# Designing a Minibinder for a DUF1508 Domain-Containing Protein

A tryptophan sits on a loop of our target, a DUF1508 domain-containing protein, offering a broad ring for packing and an NH group for hydrogen bonding. Against it and the neighboring strands lies a helical minibinder of 71 residues. All structures and outcomes here are computed, and none comes from an experiment.

Target: MTPSKTPHPAPLGEDDEWVAWTSPGVYAGTGGVSTAELGIIRGDLTIHTTWAKGRAYVAVQHTGASEWFTMTGSPRPCAQQAQARELHQAAVEAVRAGNGATLPPC

Starting binder: LSLREVLTRLRQGRISIRRALRTFVEWADRIERGEATEEEARLTKMIWNVMPNIIMERQRREGGRIGGRNQ

Computed backbone of the complex, before any changes:
Amino acid sequence: MTPSKTPHPAPLGEDDEWVAWTSPGVYAGTGGVSTAELGIIRGDLTIHTTWAKGRAYVAVQHTGASEWFTMTGSPRPCAQQAQARELHQAAVEAVRAGNGATLPPC
Amino acid sequence: LSLREVLTRLRQGRISIRRALRTFVEWADRIERGEATEEEARLTKMIWNVMPNIIMERQRREGGRIGGRNQ
Repeated sequence: MTPSKTPHPAPLGEDDEWVAWTSPGVYAGTGGVSTAELGIIRGDLTIHTTWAKGRAYVAVQHTGASEWFTMTGSPRPCAQQAQARELHQAAVEAVRAGNGATLPPC
Repeated sequence: LSLREVLTRLRQGRISIRRALRTFVEWADRIERGEATEEEARLTKMIWNVMPNIIMERQRREGGRIGGRNQ
């Protein structure tokens, strides 16, 4: 077993793996969703999460628009892709709940 | 590769998503540490504003085969 004090290279030697999830048609609940740029936004939203280099970045837009806003609480450390996928699902659920939603705590 | 060059190439489709994300994450980390100028922070945000559109366009063309899918 390789000693843990030695930096372990990323699996397969590729540190630049990334994944993304996009959920359009997410209707914000009463009270809307908190963003860094505009404060609260409402309506028919698209949620986008990109995971790269151990972090998840979550953006929201009004569905069909060209401009994206940063969901409050982004970026979030996520050591594994599966954690970022779960975060994306939680973000979608939080948006549906509304109430000035931010990214749920870990 | 400079932030301005990454943004230009992203808009032209002349850079991979992987390479653009590498630059974006490095600069997002610098911004978080207070180590970026206002211009660098602005350019980094412009890259992030473009990235989801480019990723979604790629997903549409390839039937959602870029590592993730809509839940």

The binder's helix 2 runs past target W18, Y57 and R55, while helix 3 meets target H48 and that loop tryptophan, W68. Each round edits the binder and compares the result with the incumbent, the best design so far.

## Round 1

W48→F changes a helix 3 tryptophan lying against target T50, Y57 and A59. G67→L changes a tail glycine that grazes target V19. What does shrinking one residue and enlarging another do?

Prediction: The design ranks higher and becomes the incumbent, carrying both edits forward. Binder F48 rests against target A59, W68, F69 and T70, while L67 only brushes target E17, W18 and V19. The smaller ring may fit better, but neither edit is tested alone.

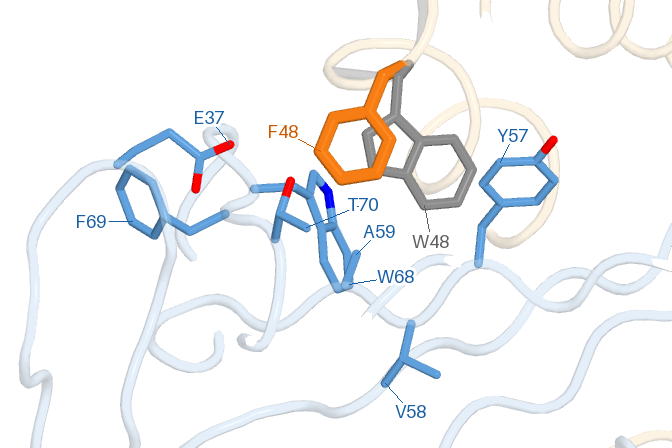
W48→F near target Y57, A59, W68, F69 and T70, with the old side chain gray, the new one orange and target residues blue. Each close-up shows one of several predicted models, with close polar atoms joined by dashes; the discussion ignores those that don't recur across predictions.

## Round 2

In the tail, I66→Q replaces a residue with no lasting target contact, and R69→I replaces one that skims target A20 and W21. Do these positions matter?

Prediction: The pair is predicted to be neutral, and the incumbent stays. Neither new side chain settles on the target, so there is probably little to gain or lose.

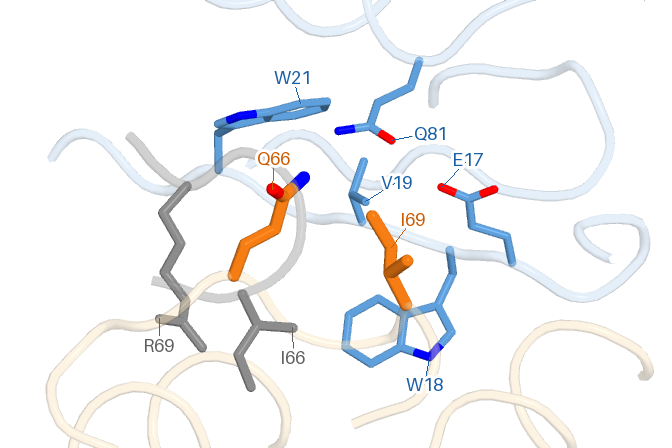
I66→Q and R69→I near target W18, V19 and W21, with the old binder overlaid on the new pose.

## Round 3

P52→Q replaces a helix 3 proline nestled against target H48 and W68. How does a longer, polar side chain fare here?

Prediction: The calculation disfavors it. The glutamine keeps those neighbors and hydrogen-bonds to target H48 and T50, but the binder shifts and its F48 leaves target F69 and T70. Burying a bulkier polar group may cost more than the new bonds repay.

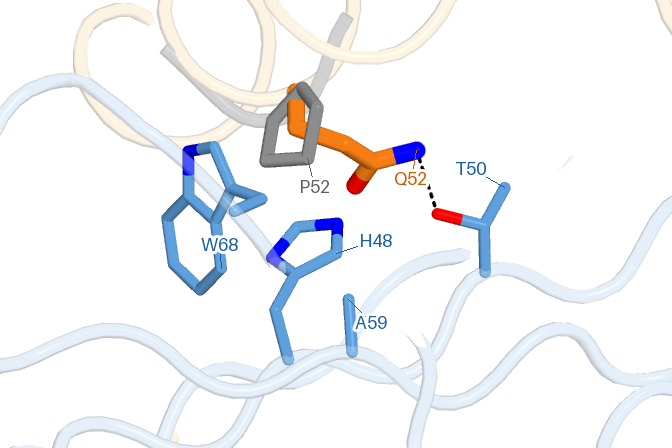
P52→Q among target H48, T50, A59 and W68.

## Round 4

I55→R changes a helix 3 isoleucine that leans on target W18 and H48. Can arginine take its place?

Prediction: The edit ranks far lower. No reliable bound arrangement emerges, so the new contacts are unknown. A long, charged side chain is plausibly a poor substitute for a compact hydrophobic one beside these rings.

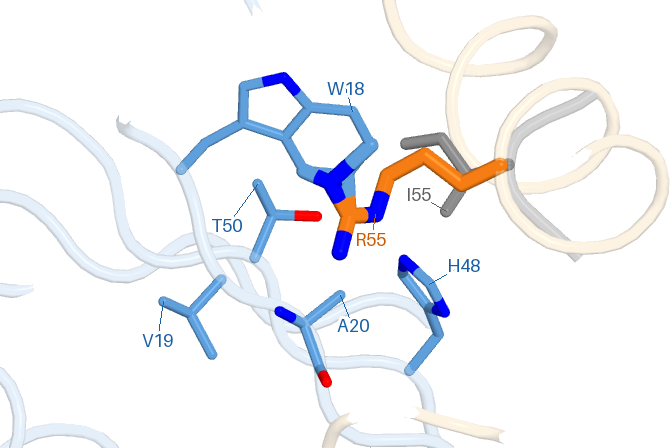
I55→R near target W18, A20, H48 and T50.

## Round 5

Q59→H alters a helix 3 glutamine that only just reaches target A20. What difference does a ring make?

Prediction: The ranking hardly moves, and the edit is not kept. Histidine finds no stable partner, and in this incumbent the glutamine apparently has little to give up.

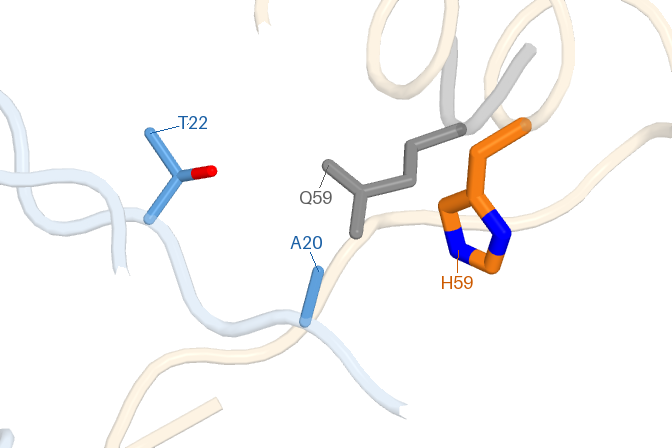
Q59→H beside target A20 and T22.

## Round 6

Q71→M changes the binder's last residue, which lightly touches target W21 and R85. Is a greasier end worth having?

Prediction: It is predicted to be harmless but no improvement, so the incumbent stands. Methionine lies against target W21 and H88, though contacts at a presumably mobile chain end may count for little.

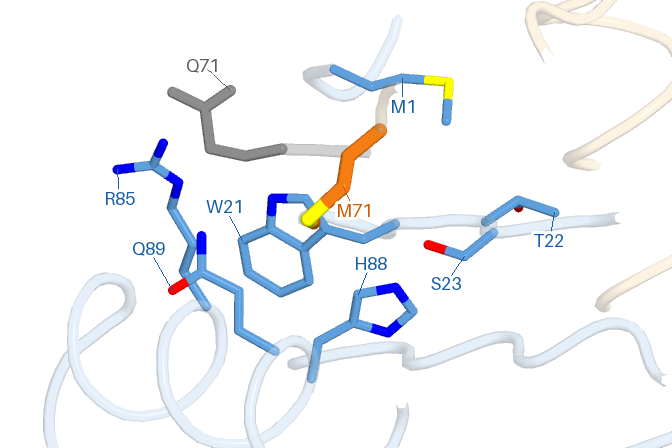
Q71→M near target W21, R85 and H88.

## Round 7

D29→W replaces a helix 2 aspartate that forms a salt bridge with target R55. How does a large ring compare with a charge pair?

Prediction: This is predicted to be strongly deleterious. Tryptophan touches target T6, P9 and R55, but the salt bridge disappears and the binder moves, separating its F48 from target F69 and its N49 from target E67. Lost charge, added bulk or both could be responsible.

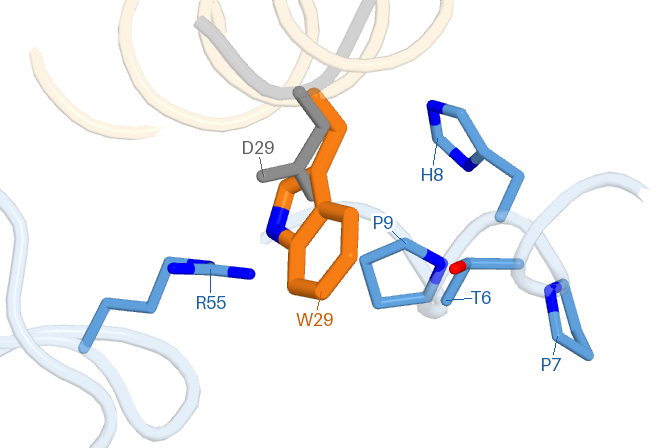
D29→W beside target T6, H8, P9 and R55.

## Round 8

L21→A shortens a helix 2 leucine seated against target W18, T50 and A52. What happens when it is trimmed to a methyl group?

Prediction: The design falls far below the incumbent. Alanine reaches only target W18, and gains elsewhere, including a salt bridge from binder E26 to target K53, do not compensate. Leucine probably fills a hydrophobic space that alanine leaves empty.

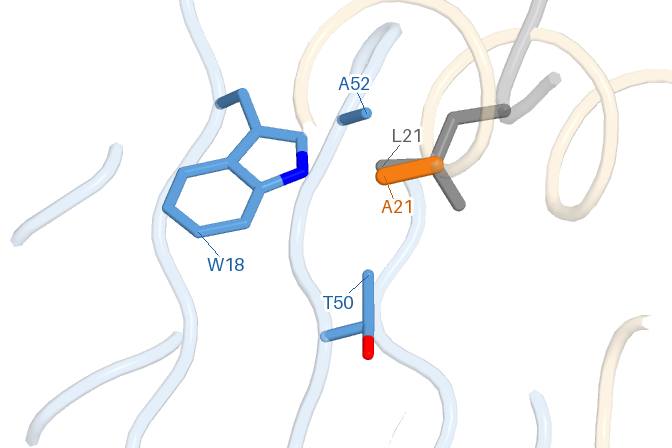
L21→A with target W18, T50 and A52.

## Round 9

On helix 3, K45→Y replaces a lysine salt-bridged to target E37. N49→I replaces an asparagine that touches target E67 and hydrogen-bonds to the backbone of target W68. How do less polar residues serve?

Prediction: The calculation strongly disfavors the pair. Tyrosine meets target E37 with a hydrogen bond, isoleucine scarcely reaches target W68, and the pose changes. Losing either the charge pair or the backbone bond could explain the drop.

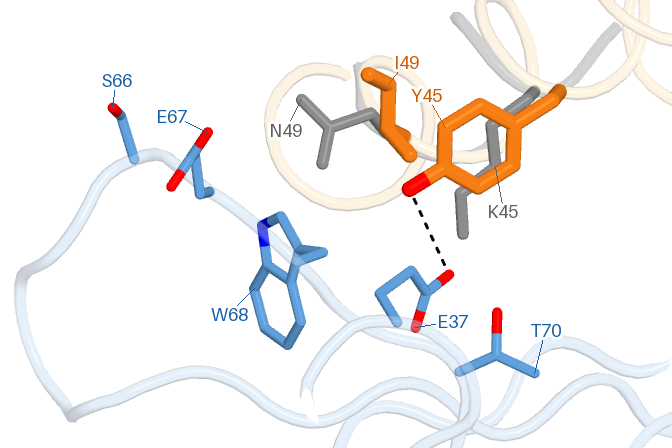
K45→Y and N49→I near target E37, E67 and W68.

## Round 10

P52→A returns to the proline resting on target H48 and W68. What does alanine do here?

Prediction: The edit is predicted to be beneficial and joins the incumbent. Alanine keeps both neighbors as the binder resettles. Binder R22 trades its salt bridge with target D16 for contact with target L12, binder R33 reaches target H8, and binder N49 presses against target W68.

Alanine probably suits the helix better than proline while avoiding glutamine's bulk. Binder F48 again leaves target F69 and T70, so that loss alone is unlikely to explain round 3.

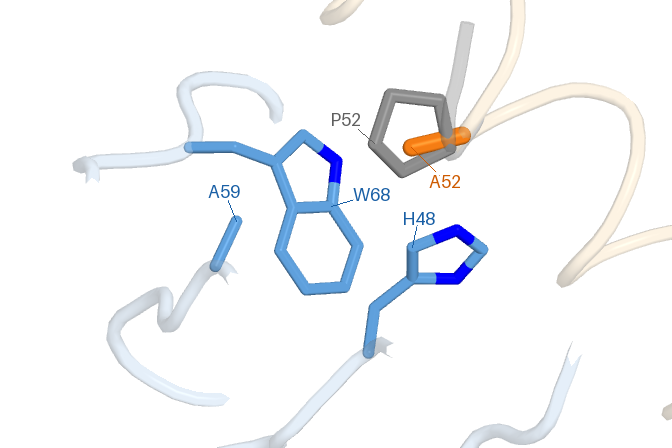
P52→A beside target H48, A59 and W68.

## Round 11

In the new incumbent, binder Q59 hydrogen-bonds to target T22 and the backbone of target A20, and binder L67 lies on target W21. What follows from Q59→R together with L67→S?

Prediction: The combination is predicted to be harmful. Neither replacement holds on to the target, and the binder shifts. Either loss may matter, since the neutral Q59→H edit came before this glutamine had those bonds.

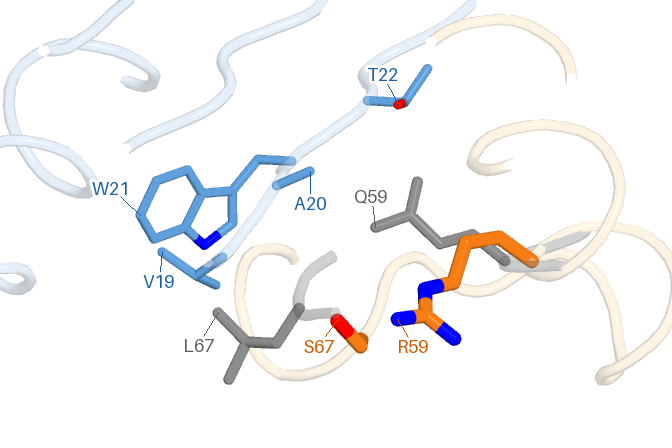
Q59→R and L67→S near target A20, W21 and T22.

## Round 12

M56→Q changes a helix 3 methionine touching target T22 and W68. How does a polar side chain of similar length compare?

Prediction: It ranks about level and is not adopted. In a shifted pose, glutamine retains target T22 but loses W68, suggesting that this position does not require methionine's hydrophobicity.

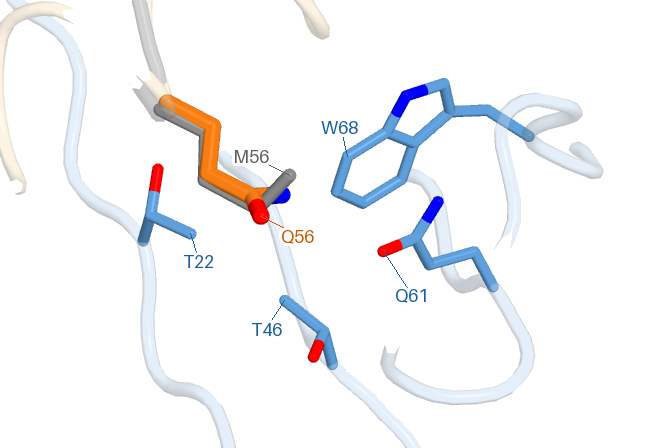
M56→Q among target T22, T46, Q61 and W68.

## Round 13

M56→Q, at the methionine on target T22 and W68, now comes with R69→P, at a tail arginine with no regular partner. Does the pairing change anything?

Prediction: The calculation has no clear preference, leaving the incumbent in place. Glutamine now touches both target T22 and W68, and proline meets target E17 and W18. Extra tail contact again brings no evident benefit.

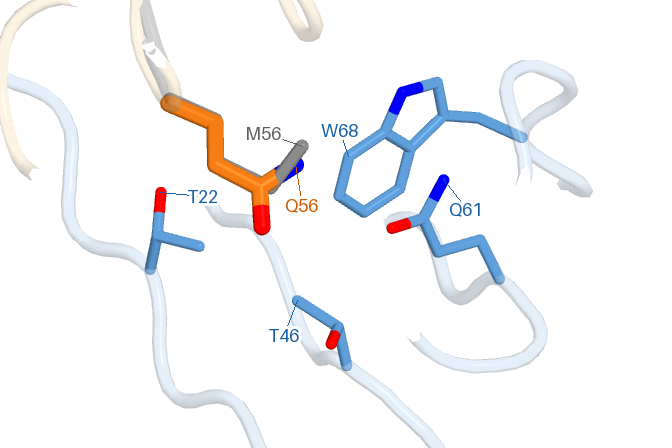
M56→Q with target T22, T46, Q61 and W68.

## Round 14

N53→Y replaces a helix 3 asparagine hydrogen-bonded to target W68 and the backbone of target S66. I55→M replaces the isoleucine against target W18, A20 and H48. How does the interface respond?

Prediction: The design ranks much lower. Tyrosine loses the hydrogen bonds and only grazes target W68, while methionine keeps target W18 and H48 but not A20. The missing bonds are a likely cause, though position 55 may contribute too.

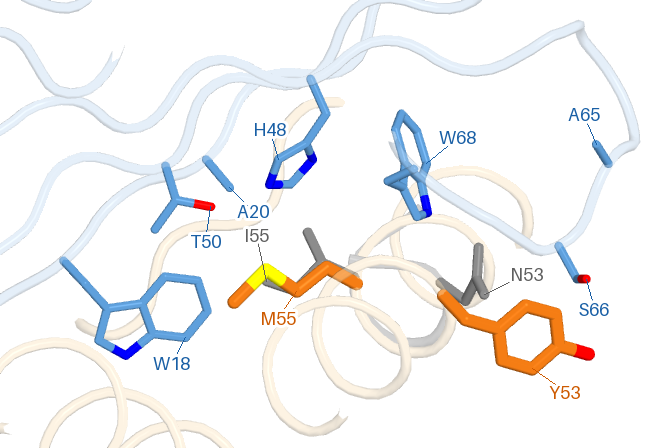
N53→Y and I55→M near target W18, A20, H48, S66 and W68.

## Round 15

R65→T and G68→R alter tail residues that have no persistent target contact. What comes of relocating an arginine?

Prediction: The pair is predicted to be neutral and is set aside. Threonine remains unengaged, while the new arginine touches target V19 and hydrogen-bonds to target Q81. Such a peripheral bond may add little in competition with water.

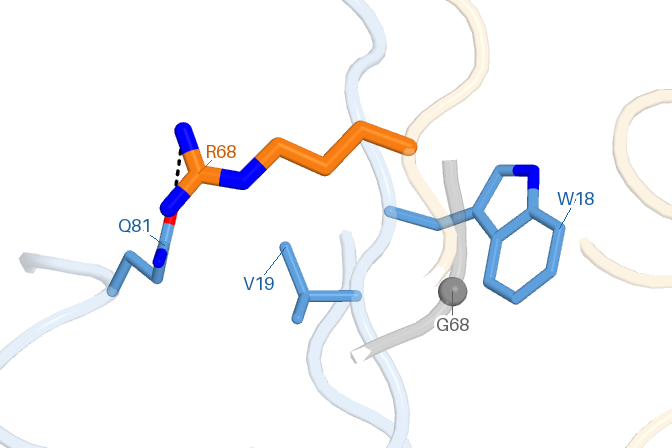
G68→R near target W18, V19 and Q81, with the old binder overlaid on the new pose.

## Round 16

R65→T now appears alone, replacing the same unengaged tail arginine. What does it do by itself?

Prediction: The ranking is essentially unchanged, and the incumbent remains. Threonine meets target W21 as the pose shifts, while binder R22 and R33 lose target L12 and H8. Gains and losses may simply balance.

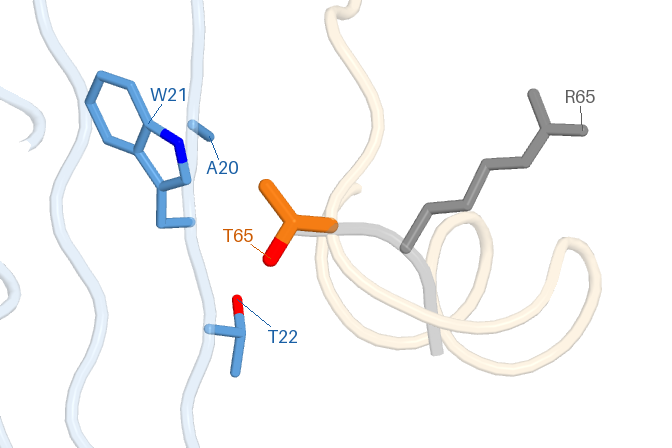
R65→T near target A20, W21 and T22.

## What the target wants

The best design comes from round 10. It carries W48→F, G67→L and P52→A, ranks far higher than the start and has a confidently predicted interface.

Final binder: LSLREVLTRLRQGRISIRRALRTFVEWADRIERGEATEEEARLTKMIFNVMANIIMERQRREGGRILGRNQ

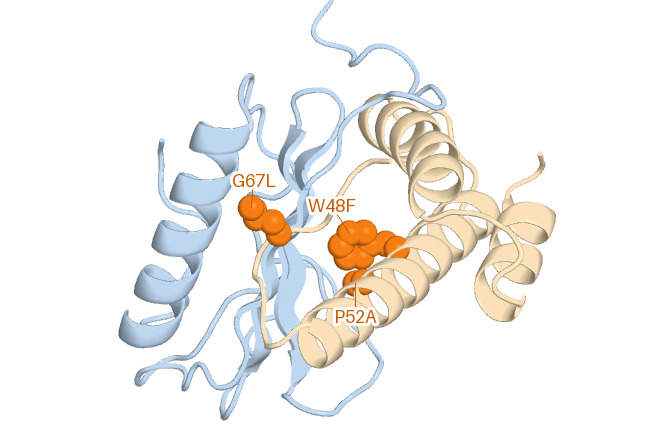
The final complex, with the target pale blue, the binder pale orange and the side chains that differ from the start as orange spheres.

The predictions favor a hydrophobic center, with binder L21 against target W18, T50 and A52, and binder I55 against target W18, A20 and H48. Binder position 52 does best with small, helix-friendly alanine beside target H48 and W68. Phenylalanine at 48 and leucine at 67 are favored as a pair, while position 56 accepts methionine or glutamine.

Around that center, the calculations favor retaining binder N49 and N53, which hydrogen-bond to the target's S66–W68 loop, and Q59, which bonds to target A20 and T22. That evidence comes from paired edits, as does the case for binder K45. Aspartate is preferred over tryptophan at binder position 29, although in the final model it lies against target H8 and P9, and binder E32 pairs with target R55.

The predictions argue against shrinking binder L21, putting arginine at 55, adding bulk at 29 or 52, and exchanging the loop-binding asparagines for greasier residues. Added contacts from the far end of the tail bring no predicted gain.